The target is a histidine triad nucleotide-binding protein from Candidatus Terrybacteria. The site is built around a helix and the turn that follows it, flanked by strands and loops, with charged side chains bordering small hydrophobic patches.

Target sequence: MACLFCRIARKETDTEIIAEVSEAVAFRDIQPKAPIHILIVPRRHLSSLADTTARDRELLGTLLDFSREVAASLGLQDRGYKVAINVGRGGGQVIEHLHLHLLGGWQQGPGTLDV

The binder is an antibody Fv, starting from: VH: DVQLQESGPSLVKPSQTLSLTCSVTGDSVSSEIWSWIRKFPGNRLEYMGYVALSRLKFYNPSLKSRISITRDTSKNQYYLDLNSVTTEDTATYYCANQPLDYWGQGTLVTVSA VL: DIVLTQSPATLSVTPGNSVSLSCRASQSIYDFLHWYQQKSHESPRLLIKYANERESGIPSRFSGSGSGTDFTLSINSVETEDFGMYFCQQSFSIPFTFGGGTKLEIK

A model of the two together, with the target as the first chain:
Amino acid sequence: MACLFCRIARKETDTEIIAEVSEAVAFRDIQPKAPIHILIVPRRHLSSLADTTARDRELLGTLLDFSREVAASLGLQDRGYKVAINVGRGGGQVIEHLHLHLLGGWQQGPGTLDV
Amino acid sequence: DVQLQESGPSLVKPSQTLSLTCSVTGDSVSSEIWSWIRKFPGNRLEYMGYVALSRLKFYNPSLKSRISITRDTSKNQYYLDLNSVTTEDTATYYCANQPLDYWGQGTLVTVSA
Amino acid sequence: DIVLTQSPATLSVTPGNSVSLSCRASQSIYDFLHWYQQKSHESPRLLIKYANERESGIPSRFSGSGSGTDFTLSINSVETEDFGMYFCQQSFSIPFTFGGGTKLEIK
Repeated sequence: MACLFCRIARKETDTEIIAEVSEAVAFRDIQPKAPIHILIVPRRHLSSLADTTARDRELLGTLLDFSREVAASLGLQDRGYKVAINVGRGGGQVIEHLHLHLLGGWQQGPGTLDV
Repeated sequence: DVQLQESGPSLVKPSQTLSLTCSVTGDSVSSEIWSWIRKFPGNRLEYMGYVALSRLKFYNPSLKSRISITRDTSKNQYYLDLNSVTTEDTATYYCANQPLDYWGQGTLVTVSA
Repeated sequence: DIVLTQSPATLSVTPGNSVSLSCRASQSIYDFLHWYQQKSHESPRLLIKYANERESGIPSRFSGSGSGTDFTLSINSVETEDFGMYFCQQSFSIPFTFGGGTKLEIK
């Protein structure tokens, strides 16, 4: 079975892509942990952050820059937001495709947040 | 203070392309995203779309095949092109930053034979 | 698209009295609701962001409240300079949308 996030990035599902660049897509989490909860997902399959190498440095930078632009497009640049990466089972990663969580929209901040 | 000013024709014929320019002057607001909004007769406002610094754009689906928003950073200018206009595109057009706290004065564009 | 319904469409008030303007969203937008004022021959002016955060330079007689689907802009002791159009706008979902507006006019 092909990876779900790979299929989403190839637009093979009904998931609405809210933003994209050549290297990555952004879409809403179906079980949001914040008023705004966006997943930032590279089109290329990397299992986790732990599986990246120095050759992936440019991609990682692109993912962070893309996250910043998506947050700005949703008006979060001044209010603030959190970008989180779960790494491996011990970090709470469930889907084995690298993804960043963009979280925001709280009136009083996230407090203690488990993503 | 940041100031935005729209310029372009006030009259456009149906089926032509409406082209507007937004010029930004004054103190820098580090806005990465610039938007176009229009106000129809009867006070209805419509968010048309935005352009980010280099790669991210959004166009309202109601306009998507007709609209283009571009930027010339050397001139601090942003452009709106709306193709194949009809009389229903008659409106006052505004440019604004995102999160929409700085707006231009607006320019009325009438689409008429 | 998220529909914002403003009421009333027109509100007549004597200066010095207080008023409340309503904005209702077709689905929850949390607190991603913003209020604008537009006077004749002027561009829109942001008053309140995120339902209840007054923008810098806006008089304290303006306040906002609400979350989810029901939002209110309150103006205590209306002044003659306050007459004009008021719009709500949501930024929760793209495309951003505006309410149809409330005209505040002198009674």

Numbering runs sequentially along each chain. Binder residues are labelled heavy or light, and all others belong to the target. Every structure and effect here is a computed prediction, not a measurement, and real binding may differ.

At the outset, the heavy chain lies against the target's helix from Arg68 to Ser73 and reaches over to Glu23. The light chain covers Pro35, Ile36 and the stretch from Leu74 to Arg79. Each round is compared with the template, the best design up to that point.

## Round 1: light 92

For tyrosine in place of light Phe92, the model expects binding to rise. The phenylalanine in this CDR-L3 position rests on Ile36, with its backbone hydrogen-bonded to Arg28. Tyrosine keeps both contacts, packs against Arg28, and adds hydrogen bonds to Arg28 and the Pro35 backbone. A hydroxyl plausibly suits this partly polar edge in the present pose. The variant becomes the template.

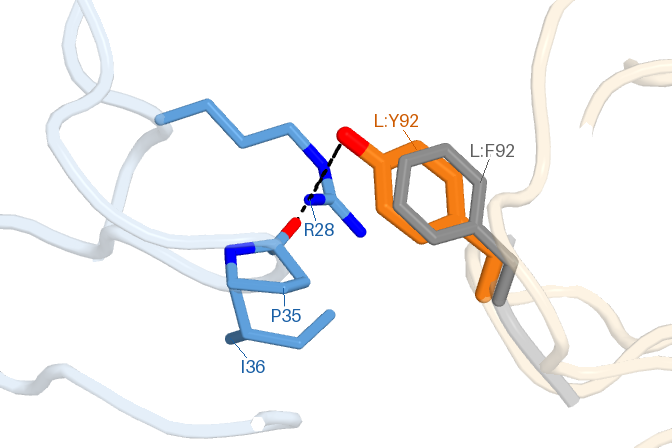
Tyrosine in place of light Phe92 near Arg28, Pro35 and Ile36, with the old side chain gray, the new one orange and target residues blue. The close-ups each come from a single predicted structure, whose polar contacts are dashed; only those that persist from model to model count as bonds in the text.

## Round 2: heavy 54 and light 32

With arginine in place of heavy Ser54 and leucine in place of light Phe32, predicted recognition of the target is far better. In CDR-H2, arginine trades the serine's side-chain hydrogen bond to Glu69 for packing along Asp65 and Glu69 and a salt bridge to Asp65, despite the like charge of Arg68 nearby. Heavy Arg55 and Leu56 gain contact with Val21 and Ala19.

In CDR-L1, leucine keeps Ile36 but gives up Leu76 and Gly105, while light Tyr92 loses its bond to Pro35. The new salt bridge is an attractive explanation, but this round cannot separate the mutations. Both enter the template.

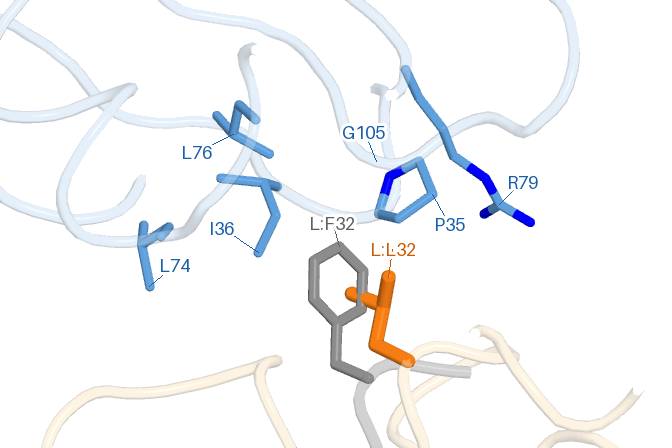
Leucine in place of light Phe32, shown with Ile36, Leu76 and Gly105.

## Round 3: light 50 and 92

Should the binder carry leucine in place of light Tyr50 and phenylalanine in place of light Tyr92, its predicted affinity falls sharply. The model cannot place this variant reliably. In the template, light Tyr50 of CDR-L2 hydrogen-bonds to Asp78 and lies against Asp78 and Arg79. Leucine has neither the hydroxyl nor the flat ring for that job, whereas phenylalanine at light 92 at least preserves a ring. The template stands.

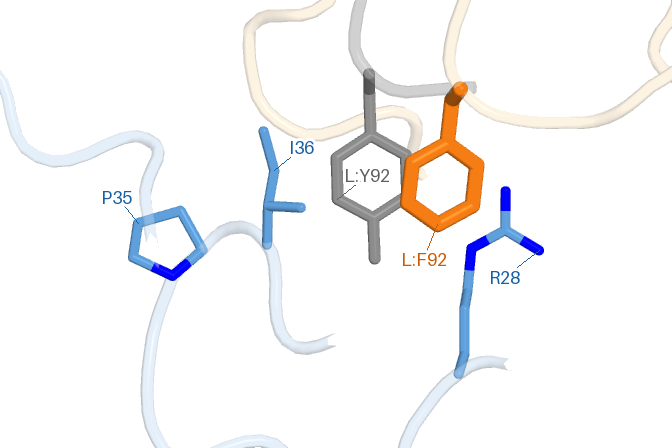
Phenylalanine in place of light Tyr92, beside Arg28, Pro35 and Ile36.

## Round 4: light 92 and 94

For glutamate in place of light Tyr92 and phenylalanine in place of light Ile94, modelled binding is much lower, and no dependable pose emerges. Glutamate might seem a partner for Arg28, but it removes the ring covering Ile36. Phenylalanine may also be too bulky where light Ile94 meets Leu74. Neither is kept.

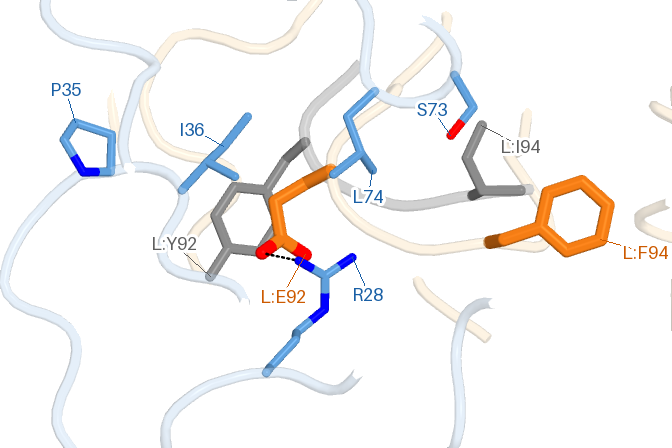
Glutamate in place of light Tyr92 and phenylalanine in place of light Ile94, with Arg28, Ile36 and Leu74.

## Round 5: heavy 54

For leucine in place of heavy Arg54, the model expects binding to fall. Leucine still lies along Asp65 and Glu69, but cannot form the salt bridge. Heavy Arg55 also loses its contacts with Val21 and Glu69, and heavy Glu32 its pairing with Arg68. This single mutation suggests that the acidic face of the helix rewards positive charge beyond packing alone. Arginine stays.

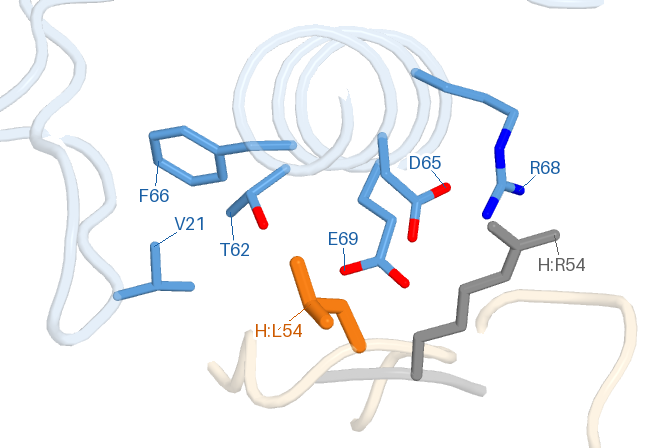
Leucine in place of heavy Arg54, near Asp65, Arg68 and Glu69.

## Round 6: heavy 55 and light 30

In the variant with lysine in place of heavy Arg55 and tryptophan in place of light Tyr30, computed recognition is poorer. The arginine packs against Val21, hydrogen-bonds to Ser22 and forms a salt bridge with Glu23. Lysine has the same charge yet keeps none of these, merely grazing Glu69. Tryptophan sits on Pro35 as tyrosine did. Losing the broad guanidinium group looks the likelier cause, though it is not isolated. The template is unchanged.

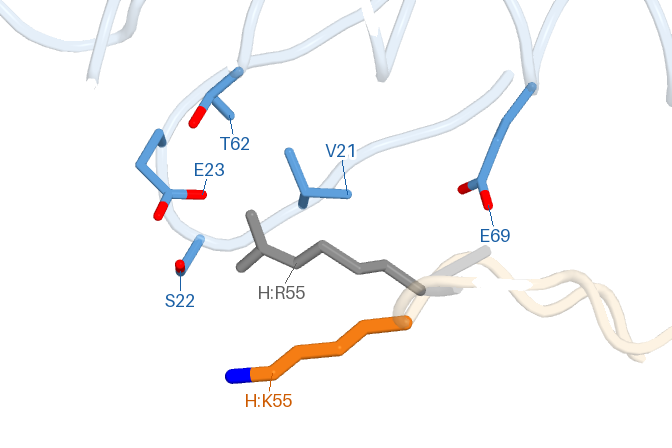
Lysine in place of heavy Arg55, shown with Val21, Ser22, Glu23 and Glu69.

## Round 7: heavy 56 and light 30

Should the binder carry phenylalanine in place of heavy Leu56 and arginine in place of light Tyr30, its affinity is expected to drop steeply. No convincing complex is predicted. Heavy Leu56 nestles among Ala19, Phe66, Glu69 and Val70, where a rigid ring may not fit. Arginine, meanwhile, removes the aromatic face that lies on Pro35. Either could be responsible, and both are discarded.

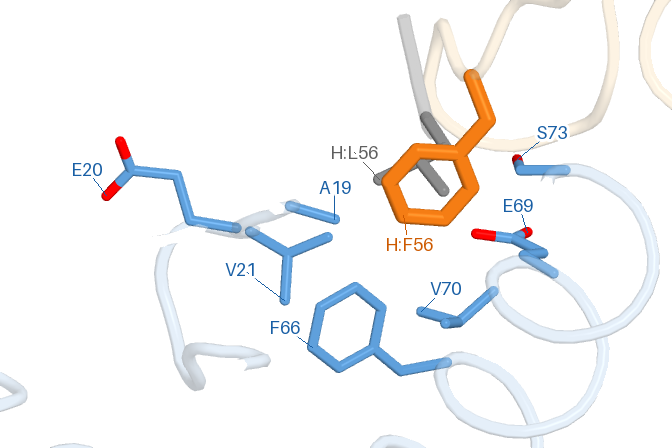
Phenylalanine in place of heavy Leu56, among Ala19, Phe66, Glu69 and Val70.

## Round 8: heavy 33

For valine in place of heavy Ile33, predicted binding is about steady. Both side chains in this CDR-H1 position pack against Ala72 and Ser73, so isoleucine's extra carbon appears dispensable. Elsewhere, light Phe96 settles onto Leu74 and heavy Glu32 loses its salt bridge to Arg68. With no clear gain, the template keeps isoleucine.

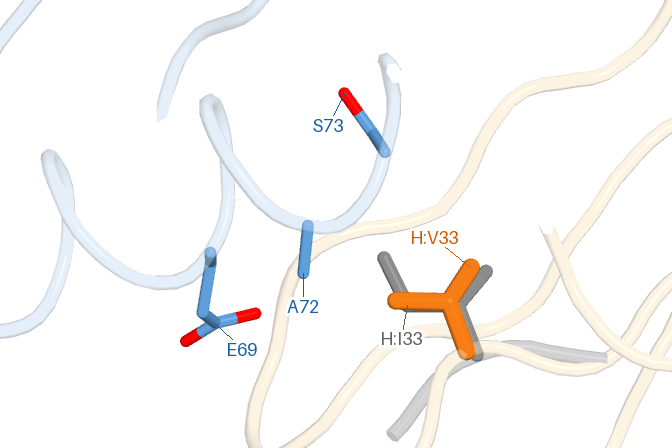
Valine in place of heavy Ile33, next to Ala72 and Ser73.

## Round 9: light 50 and 91

For arginine in place of light Tyr50 and valine in place of light Ser91, the model expects binding to fall a long way, and it finds no trustworthy pose. Arginine could in principle pair with Asp78, but it would also approach Arg79 and sacrifice the ring's packing. Light Ser91 only brushes Leu74, and a branched valine might crowd that spot. Both are set aside.

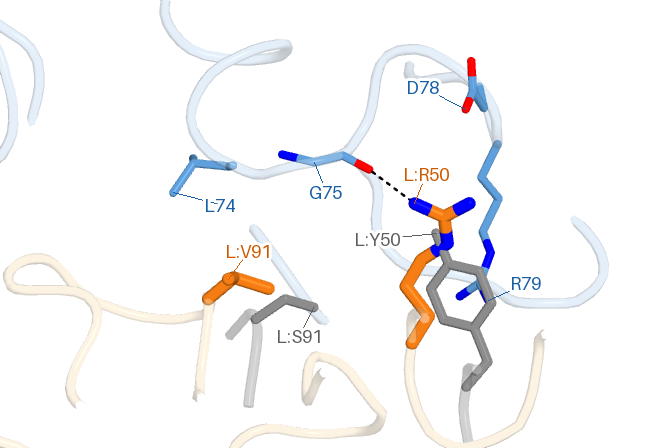
Arginine in place of light Tyr50 and valine in place of light Ser91, with Leu74, Asp78 and Arg79.

## Round 10: heavy 52 and light 31

With isoleucine in place of heavy Ala52 and phenylalanine in place of light Asp31, predicted recognition is far poorer. The placement is too uncertain to read new contacts. Phenylalanine necessarily forfeits the salt bridge from light Asp31 to Arg79, and isoleucine adds bulk where alanine just reaches Glu69. Neither mutation goes forward.

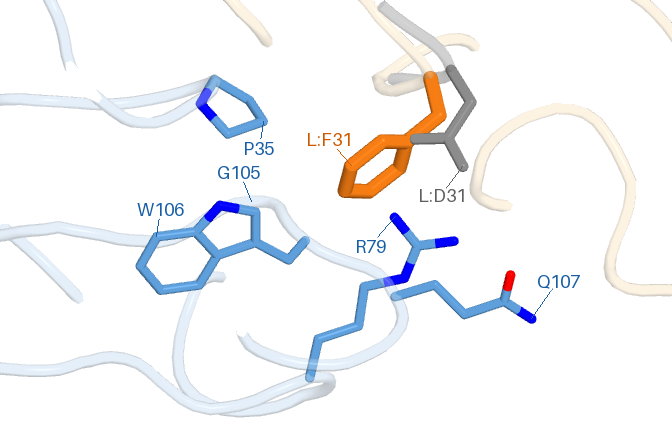
Phenylalanine in place of light Asp31, laid onto the template's pose near Pro35, Arg79 and Gln107.

## Round 11: heavy 50 and light 32

Should the binder carry phenylalanine in place of heavy Tyr50 and isoleucine in place of light Leu32, its computed affinity falls heavily. Yet both keep their partners, Ser73 and Ile36 respectively. Light Tyr50 loses its packing on Asp78 but bonds to the Gly75 backbone, and light Asn52 gains a bond to Gln107. These shifts do not explain so large a loss. The template remains.

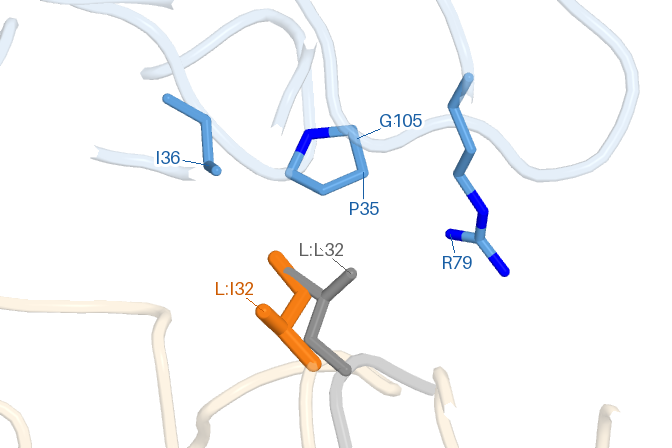
Isoleucine in place of light Leu32, beside Pro35 and Ile36.

## Round 12: heavy 54 and light 96

For serine in place of heavy Arg54 and tyrosine in place of light Phe96, modelled binding is lower. Tyrosine adds a hydrogen bond to the Ser73 backbone, where phenylalanine made only slight contact. Serine recovers its bond to Glu69 but gives up Asp65, and heavy Arg55 and Leu56 lose their backbone bonds to Glu69. As in round 5, removing the arginine seems to loosen the whole loop, although tyrosine's share is unknown. Neither is adopted.

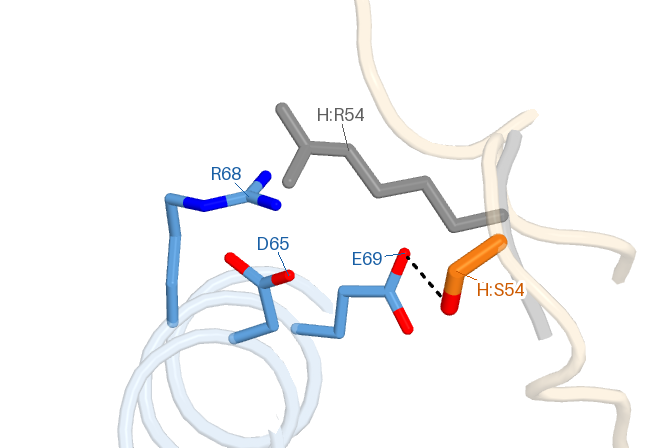
Serine in place of heavy Arg54, with Asp65, Arg68 and Glu69.

## Round 13: heavy 53

For methionine in place of heavy Leu53, the model expects binding to hold roughly level. Leucine hardly reaches Glu69, while methionine packs against Arg68 and Glu69 and makes a backbone hydrogen bond to the latter. However, heavy Arg54 and Arg55 each lose a contact with Glu69, and heavy Glu32 parts from Arg68. The gains and losses may simply cancel, and leucine stays.

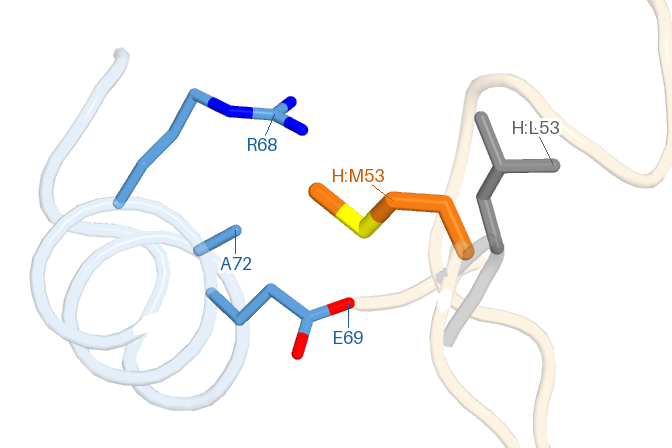
Methionine in place of heavy Leu53, near Arg68, Glu69 and Ala72.

## Round 14: light 92

In the variant with phenylalanine in place of light Tyr92, predicted recognition is essentially intact. Phenylalanine keeps the backbone bond to Arg28 and the packing on Arg28 and Ile36. The hydroxyl that helped in round 1 apparently matters little now that its hydrogen bonds are gone. This also points to the replacement of light Tyr50 as the main problem in round 3. The template retains tyrosine.

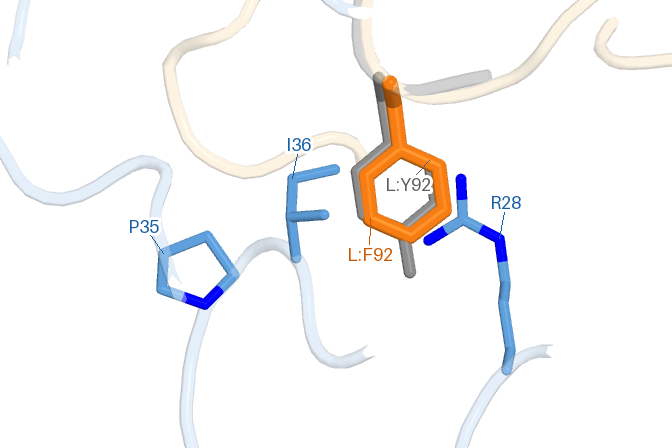
Phenylalanine in place of light Tyr92, shown with Arg28, Pro35 and Ile36.

## Round 15: heavy 55 and light 31

Should the binder carry glutamine in place of heavy Arg55 and arginine in place of light Asp31, its expected affinity falls drastically, with no reliable docking. Neutral glutamine cannot form the salt bridge to Glu23, and arginine at light 31 would face Arg79 with a like charge. Disrupting charge pairs on both sides of the site probably accounts for the loss. Both mutations are dropped.

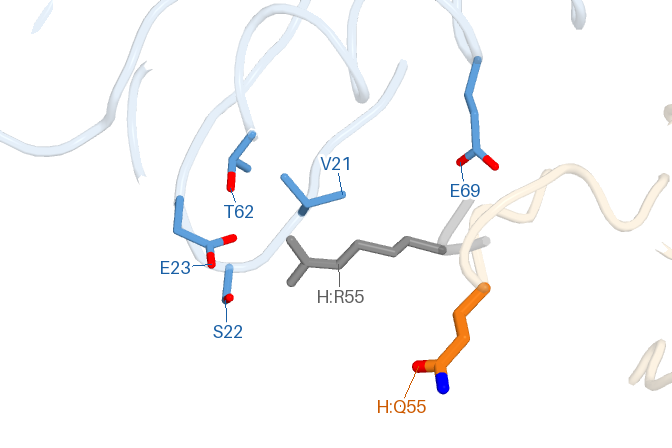
Glutamine in place of heavy Arg55, laid onto the template's pose beside Val21, Ser22 and Glu23.

## Round 16: light 91 and 96

For aspartate in place of light Ser91 and tryptophan in place of light Phe96, predicted binding is far lower, and the pose is unresolved. Light Ser91 only skims Leu74, and light Phe96 skims Ser73 and Leu74, but slight contact need not mean spare room. A charge beside Leu74 could be costly, as could a larger ring. The template stands.

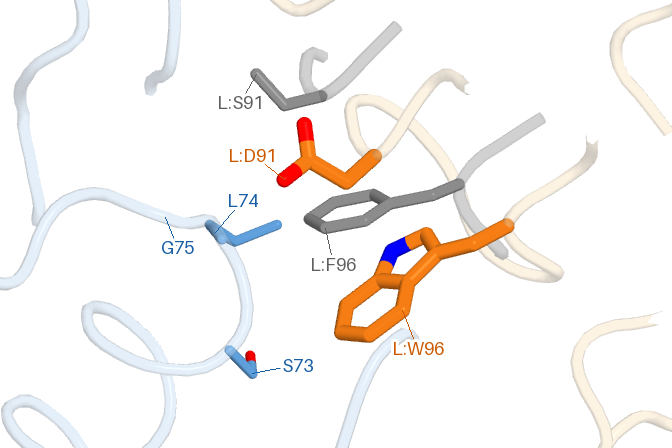
Aspartate in place of light Ser91 and tryptophan in place of light Phe96, with Ser73, Leu74 and Gly75.

## Round 17: heavy 52 and light 53

For glutamine in place of both heavy Ala52 and light Glu53, the model expects binding to fall substantially. Heavy Gln52 packs against Glu69 and hydrogen-bonds to its backbone, and heavy Arg54 swaps its backbone bond to Glu69 for a salt bridge. But heavy Arg55 loses Ser22 and Glu23, suggesting that the added bulk displaces the loop. Light Gln53 also surrenders the glutamate's salt bridge to Arg79. Neither is retained.

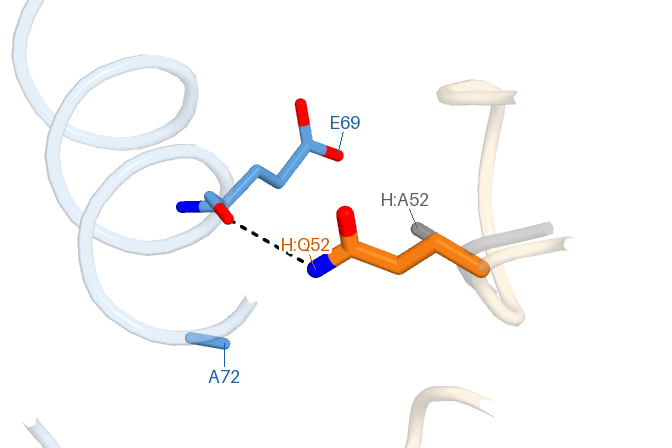
Glutamine in place of heavy Ala52, near Glu69 and Ala72.

## Round 18: heavy 33 and 53

With valine in place of heavy Ile33 and glutamine in place of heavy Leu53, predicted recognition is better. Valine keeps the packing on Ala72 and Ser73, and glutamine, like leucine, only grazes Glu69. Light Glu53 gains a hydrogen bond to Gln107, and light Phe96 packs against Leu74. Valine alone made little difference in round 8, so the benefit presumably comes from glutamine or the combination. A polar group may suit this charged rim, but the local contacts offer no clear explanation. Both enter the template.

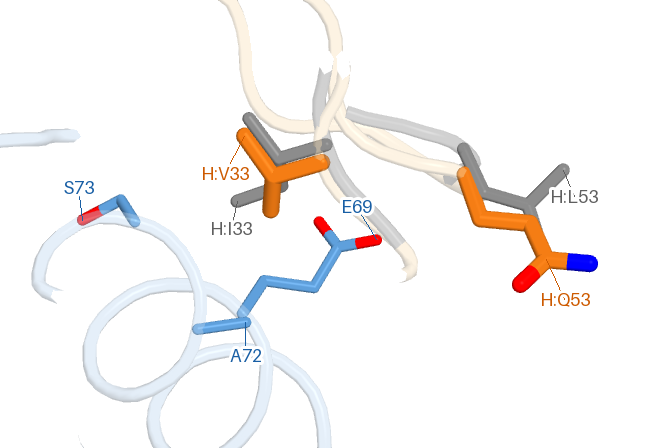
Valine in place of heavy Ile33 and glutamine in place of heavy Leu53, with Glu69, Ala72 and Ser73.

## The final design

The round 18 variant is the best overall, with a confidently modelled interface and far better predicted binding than the start. It carries heavy Val33, Gln53 and Arg54, with light Leu32 and Tyr92.

Final sequence: VH: DVQLQESGPSLVKPSQTLSLTCSVTGDSVSSEVWSWIRKFPGNRLEYMGYVAQRRLKFYNPSLKSRISITRDTSKNQYYLDLNSVTTEDTATYYCANQPLDYWGQGTLVTVSA VL: DIVLTQSPATLSVTPGNSVSLSCRASQSIYDLLHWYQQKSHESPRLLIKYANERESGIPSRFSGSGSGTDFTLSINSVETEDFGMYFCQQSYSIPFTFGGGTKLEIK

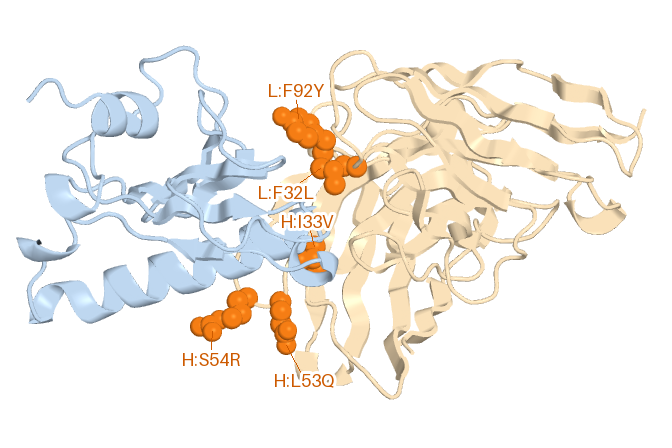
The whole final complex, with the target pale blue, the binder pale orange and the side chains that differ from the start as orange spheres.

## What this target wants

On the heavy side, the predictions favor a CDR-H2 that meets the acidic surface with arginines: heavy 54 for Asp65 and heavy 55 for Ser22 and Glu23. They favor leucine at heavy 56 for the patch around Ala19, Phe66 and Val70, and a small residue at heavy 52. Valine or isoleucine serves at heavy 33 against Ala72 and Ser73, with the best design pairing valine with glutamine at heavy 53.

On the light side, they favor acids at light 31 and 53 around Arg79, and tyrosine at light 50 across Asp78 and Arg79. Aromatic rings suit light 30 over Pro35 and light 92 over Arg28 and Ile36. Light Leu32 also covers Ile36, while light Ile94 and Phe96 cover Leu74.

The predictions argue against removing these charge pairs, placing positive charge near Arg79, or adding bulk or charge beside Leu74. Even the conservative pair of changes at heavy Tyr50 and light Leu32 fares badly. Most of these preferences come from paired mutations, so they are less certain than the case for heavy Arg54, which was also replaced on its own.